The target is the YxaF protein from Jannaschia.

Target sequence: MSETQDPPPRSLTTPEKLIAAASQLFRVRGYAGTGIAEILKAAGVPKGSLYHHFPGGKEDLALACADVGGKVMLRMLDRAMADAETLEEALDVFAAGMERAFARHGDWRGCPVTSTLIDGGGPPKFAERARSIFADWEAAFADHYARLGASDPAALARASLTVVQGAWAQARAHDDAARMRDVAPILKALARNEMGRPKAPRIRSLP

Starting binder sequence: MDDDILLMISFLNEDGTTFSLDIFDGDNIVTFTVELDEDGRFTVRAEDDDDPDSLNNSDYPSLLLEAIQIMANILEALRNR

Predicted structure:
Amino acid sequence: MSETQDPPPRSLTTPEKLIAAASQLFRVRGYAGTGIAEILKAAGVPKGSLYHHFPGGKEDLALACADVGGKVMLRMLDRAMADAETLEEALDVFAAGMERAFARHGDWRGCPVTSTLIDGGGPPKFAERARSIFADWEAAFADHYARLGASDPAALARASLTVVQGAWAQARAHDDAARMRDVAPILKALARNEMGRPKAPRIRSLP
Amino acid sequence: MDDDILLMISFLNEDGTTFSLDIFDGDNIVTFTVELDEDGRFTVRAEDDDDPDSLNNSDYPSLLLEAIQIMANILEALRNR
């Protein structure tokens, strides 16, 4: 019998500590307003470790922070929609999940990617990375919508990102997580115009 | 394989004495609320058990303590403005 001890309790690696500290500081102060020394002190890591793990310095670290936020959103999205059997169910579960996430975190009041890469005062290449992450989110939405029978999954996915960003702005302005629930009726209405009508399909748009 | 720990932390009030901590470890999500009292001690509460998939995992005490130290350091940095 091999005594397989439980694995030791997990510890954060140096890059994980840097990402955790920088993510919060960037959200509070913006990218431009956050200093490297501040991040190192908050992370509790040696002065030389930033450039060892992130050769481009603060810029590489911010990109990594946004990548983490992007992955977290993908995991939350996939979990919300994986078991849905209808498009209407998927939209309801997603909106409820967004409401819960907003309410649970309090100060988490917006898109982690937008706050770091768009609104933070950083260089133009940040917008390029944000577009890439949003494209990943759009692809994930579209895959679920295609599985669930949407007639134009890509268009509904694009609308979903737009509506979620607007709902975040409204929820923040009103300090009210219930405003995140508005995503569901809006997206359902858009989906009905593409697939839910009982009669002949409509022409979605003319060029 | 993408098995790194993902951590999201957010202040729940303006003075930063209450914050949330989400730990994403593979398929596990563990969420804590942390409150710093006036003596500098902290109280940790697991989030509501509405989601059984968000159950606590005994592997997280070290991650939680490290995350709390990071947040305490952030609060000190923000105070120095």
């Amino acid at each position: 019998m091999s005594e397989t001890q439980d694995p030791p309790p997990r510890s954060l690696t140096t890059p994980e500590k840097l990402i955790a500290a920088a993510s919060q500081l960037f959200r509070v102060r913006g990218y431009a307003g956050t200093g490297i020394a501040e991040i190192l002190k908050a992370a509790g890591v040696p002065k030389g470790s930033l450039y060892h793990h992130f050769p481009g310095g603060k810029e590489d670290l911010a990109l990594a922070c946004a990548d983490v936020g992007g992955k977290v959103m993908l995991r939350m999205l996939d979990r919300a929609m994986a078991d849905a059997e209808t498009l209407e169910e998927a939209l309801d579960v997603f909106a409820a999940g967004m409401e819960r996430a907003f309410a649970r975190h309090g100060d988490w009041r917006g898109c982690p990617v937008t706050s770091t890469l768009i609104d933070g005062g950083g260089p133009p290449k940040f917008a390029e990375r944000a577009r890439s992450i949003f494209a990943d989110w759009e692809a994930a939405f579209a895959d679920h919508y295609a599985r669930l029978g949407a007639s134009d999954p890509a268009a509904l996915a694009r609308a979903s990102l737009t509506v979620v960003q607007g709902a975040w702005a409204q929820a923040r302005a009103h300090d009210d997580a219930a405003r995140m629930r508005d995503v569901a009726p809006i997206l359902k209405a858009l989906a009905r115009n593409e697939m839910g009508r009982p009669k002949a399909p409509r022409i979605r748009s003319l060029p | 394989m993408d098995d790194d720990i993902l951590l999201m932390i957010s202040f729940l009030n303006e003075d930063g004495t209450t914050f949330s901590l989400d730990i994403f470890d593979g398929d596990n999500i563990v969420t804590f609320t942390v409150e710093l009292d006036e003596d500098g001690r902290f109280t940790v509460r697991a989030e509501d058990d509405d989601d059984p998939d968000s159950l606590n995992n005994s592997d997280y005490p070290s991650l939680l303590l490290e995350a709390i130290q990071i947040m305490a350091n952030i609060l000190e940095a923000l105070r120095n403005r």

All structures and binding changes described here are computed predictions, not experimental observations.

## Design 1: T31E

Binder T31, on the third strand, only grazes the target's R104. The replacement T31E is predicted to improve binding and is carried forward. E31 forms a salt bridge with target R100 and packs against R104, which also gains contacts with binder S20 and D22. A longer, negatively charged side chain probably suits this pair of arginines.

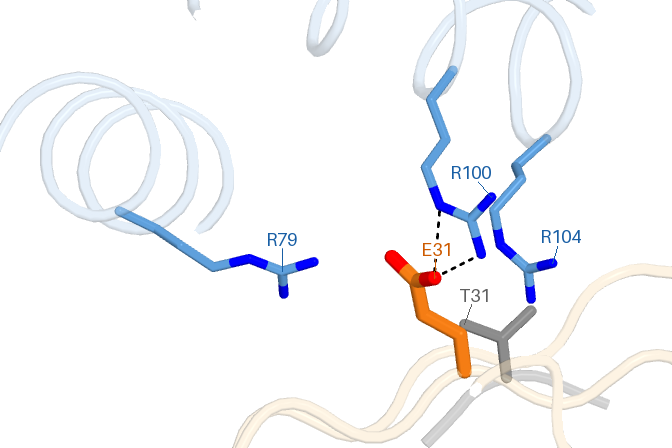
T31E, with the old side chain in gray, the new one in orange, and target R79, R100 and R104 in blue. Only one of the repeated predictions is pictured each time, with dashes for its possible hydrogen bonds; the text follows the consensus of the predictions, so the two can differ.

## Design 2: I74Y

I74Y changes a residue of the binder's helix that rests on target Q24 and L25. The predicted effect is negative. Tyrosine keeps L25 but loses Q24, and binder E66 loses its salt bridge to target K17. The large ring may fit poorly and shift the helix.

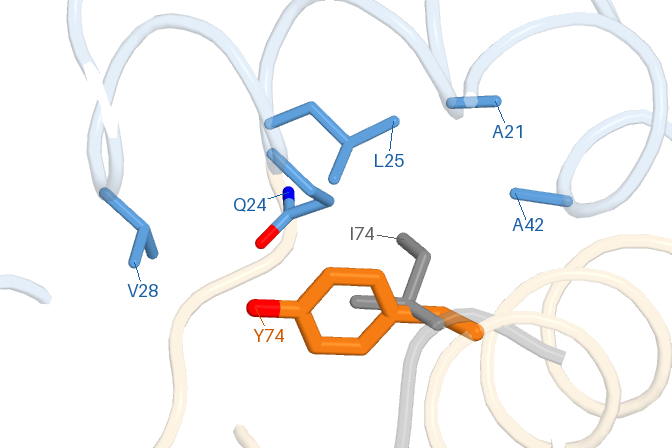
I74Y beside target A21, Q24, L25, V28 and A42.

## Design 3: L7F and E66N

Binder L7 packs against target L12, while E66 contacts target S11, L12 and K17, the last through a salt bridge. Together, L7F and E66N are predicted to leave binding about the same. F7 additionally reaches target E16, and N66 retains only the packing and backbone hydrogen bond with L12. Gains may offset losses, or the salt bridge may matter little.

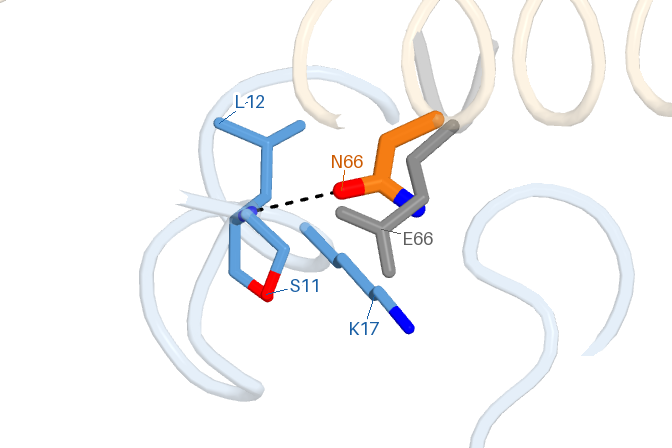
E66N beside target S11, L12 and K17.

## Design 4: D3N

D3N removes the charge from a binder loop residue with no steady target contact. The replacement is predicted to be harmless. N3 merely brushes target R10, so this side chain probably contributes little.

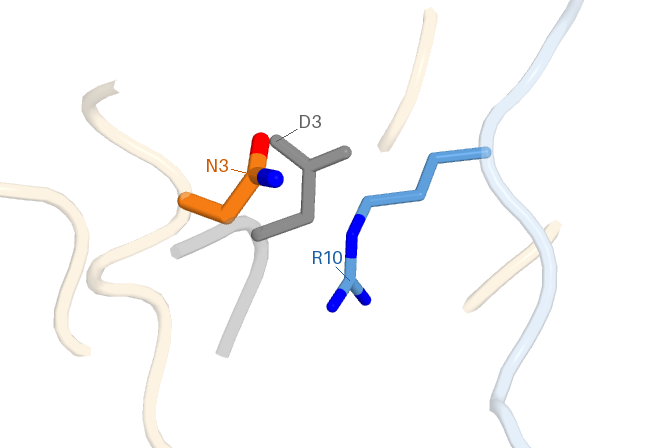
D3N near target R10.

## Design 5: F32I

Binder F32, on the third strand, hydrogen-bonds to target R104 through the backbone. With F32I, predicted binding is essentially unchanged. Isoleucine keeps that bond, which does not require an aromatic ring.

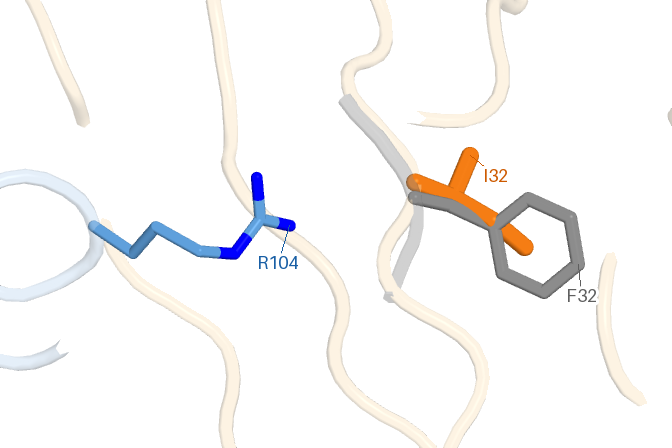
F32I near target R104.

## Design 6: S20A

S20A removes a hydroxyl from the binder's second strand, where serine packs on target R104 and hydrogen-bonds to its backbone and to H105. The predicted effect is neutral. Alanine keeps only the packing, while binder E47 gains a salt bridge to R104 that may compensate.

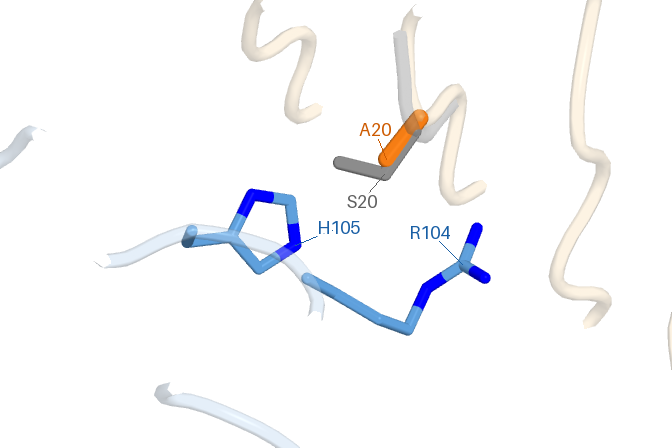
S20A beside target R104 and H105.

## Design 7: R81S

The binder's terminal R81 lies near the like charge of target R29. R81S is predicted to make no real difference. Serine hydrogen-bonds to R29, but binder N73 loses its bond to the backbone of target K41. Any repulsion at this chain end may have cost little.

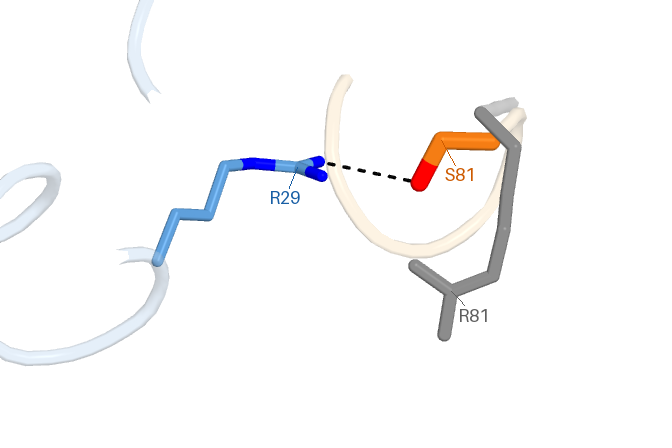
R81S near target R29.

## Design 8: S10N and E47Y

Binder S10, on the first strand, hydrogen-bonds to target R27 and H105, while E47, in a loop, skims target R100 and R104. The combination of S10N and E47Y is predicted to impair binding. N10 keeps the serine's contacts and Y47 packs on both arginines, but binder M8 loses target H105 and binder S20 loses its bond to the R104 backbone. Added bulk may disturb these neighbors, though neither replacement can be singled out.

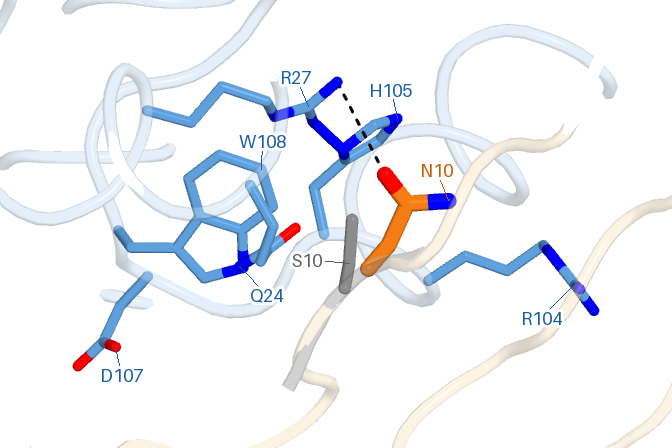
S10N among target Q24, R27, R104, H105, D107 and W108.

## Design 9: M8F and L21D

Binder M8, on the first strand, packs against target V72 and H105; L21, on the second, has only marginal contact with target R104. With M8F and L21D, the predicted effect is strongly negative. The complex cannot be modelled with confidence, so there are no reliable new contacts to explain this. A rigid ring might crowd the interface, or aspartate might destabilize the strand.

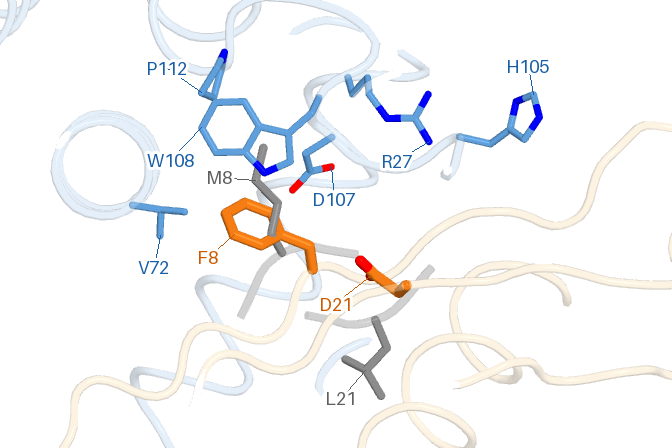
M8F and L21D, with target R27, V72, H105, D107, W108 and P112.

## Design 10: F32Y

F32Y adds a hydroxyl to the binder residue whose backbone bonds to target R104. Predicted binding holds level with the best design so far. The bond persists, although binder S20 loses its hydrogen bond to target H105. As with isoleucine, the side chain seems secondary here.

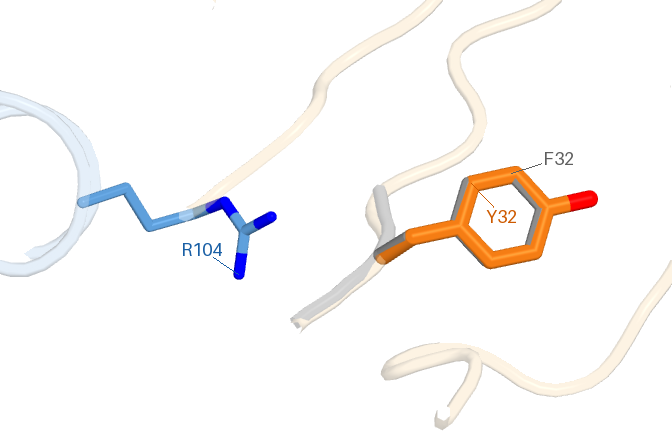
F32Y near target R104.

## Design 11: I5L

Binder I5, in the first loop, packs on target R10 and makes a backbone hydrogen bond to target E16. I5L is predicted to be harmless. Leucine keeps the packing but not the bond, suggesting that either hydrophobic shape serves.

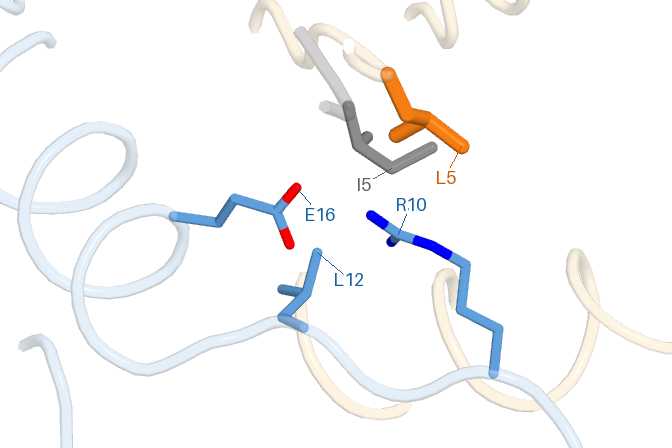
I5L beside target R10, L12 and E16.

## Design 12: E47V

E47V removes the binder acid that lies at the fringe of target R100 and R104. The predicted effect is negligible. Valine touches both just as lightly, so losing this charge alone seems unlikely to explain design 8.

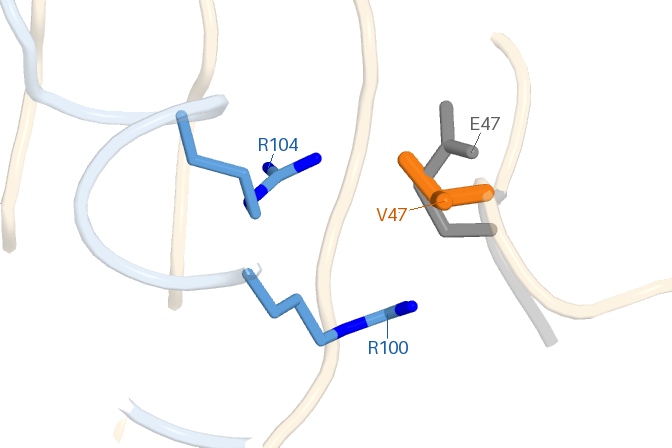
E47V near target R100 and R104.

## Design 13: M8N

M8N puts a short polar side chain where the binder's methionine packs on target V72 and H105. The design is inferior by the computed score. Asparagine loses both contacts and only grazes target D107 and W108. Methionine's flexible, nonpolar reach probably matters, which would also fit design 9.

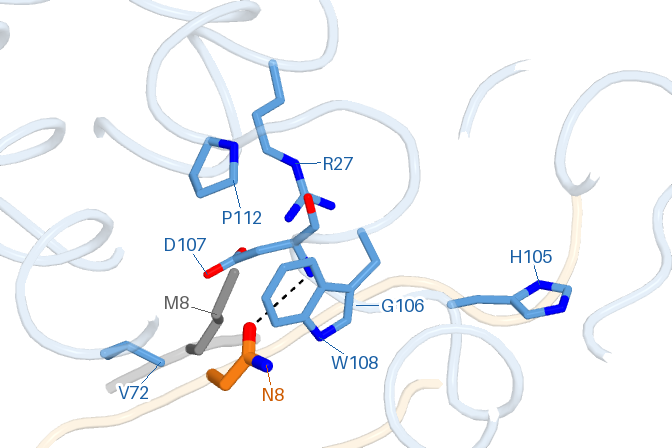
M8N among target R27, V72, H105, D107 and W108.

## Design 14: A67I

A67, on the binder's helix, makes faint contact with target L12. A67I is predicted to neither improve nor impair binding. Isoleucine comes into no fuller contact, so its extra bulk apparently goes unused.

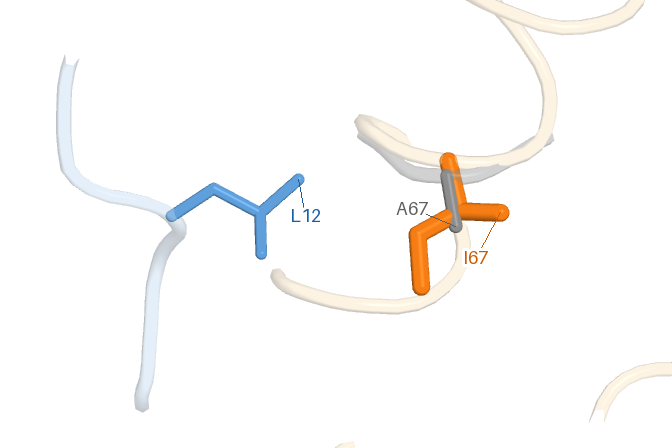
A67I near target L12.

## Design 15: D22E

Binder D22, on the second strand, forms a salt bridge with target R104 and both hydrogen-bonds to and packs on target H105. Lengthening it through D22E is predicted to be harmful. Glutamate only skims H105 and W108, and binder M8 and S10 lose contacts with H105 too. Binder E31 takes over the salt bridge to R104, apparently without making up the loss. Length seems to matter here, since the charge is unchanged.

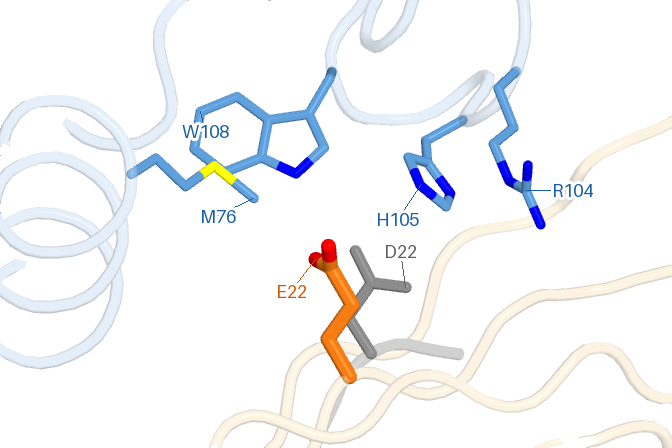
D22E beside target M76, R104, H105 and W108.

## Design 16: L6H and L63I

Binder L6, on the first strand, packs against target V68, K71 and V72. L63, on the helix, packs against target R10 and L12 and shares a backbone hydrogen bond with R10. Together, L6H and L63I are predicted to improve binding, and both are kept. H6 retains only V68, while I63 loses the hydrogen bond but adds packing on target S11. Binder I5 and L7 newly reach target L12 and A20, respectively. The binder may sit more snugly, but the contacts do not reveal which replacement helps.

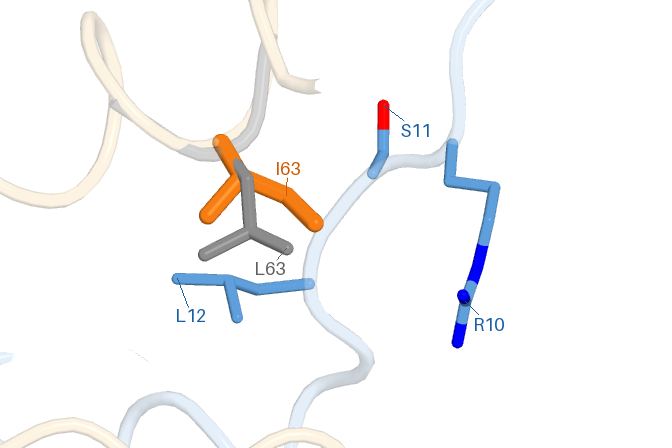
L63I beside target R10, S11 and L12.

## The final design

Design 16 is the best overall. It carries T31E, L6H and L63I, has a confidently modelled interface, and is far superior to the starting binder by the computed score.

Final binder sequence: MDDDIHLMISFLNEDGTTFSLDIFDGDNIVEFTVELDEDGRFTVRAEDDDDPDSLNNSDYPSILLEAIQIMANILEALRNR

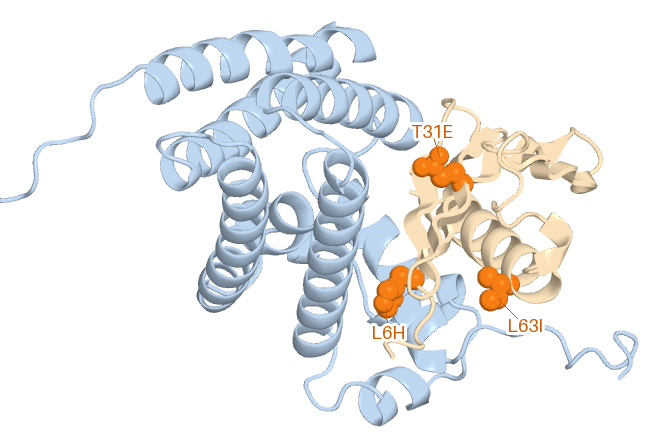
The final complex, with the target in pale blue, the binder in pale orange, and side chains that differ from the start as orange spheres.

## What this target wants from a binder

The predictions favor well-placed acids facing the target's R100, R104 and H105: glutamate at binder position 31 and the shorter aspartate at 22. They also favor a flexible hydrophobic residue such as methionine at binder position 8, against target V72, and isoleucine over tyrosine at 74, against target Q24 and L25. Binder H6 and I63, facing target V68 and the R10–L12 loop respectively, are supported only as a pair.

Binder positions 3, 5, 20, 32, 47, 67 and 81 tolerate the single replacements tried, without predicted gain. The predictions argue against lengthening binder D22, putting a short polar residue at 8 or a large ring at 74, and the combinations S10N with E47Y and, above all, M8F with L21D.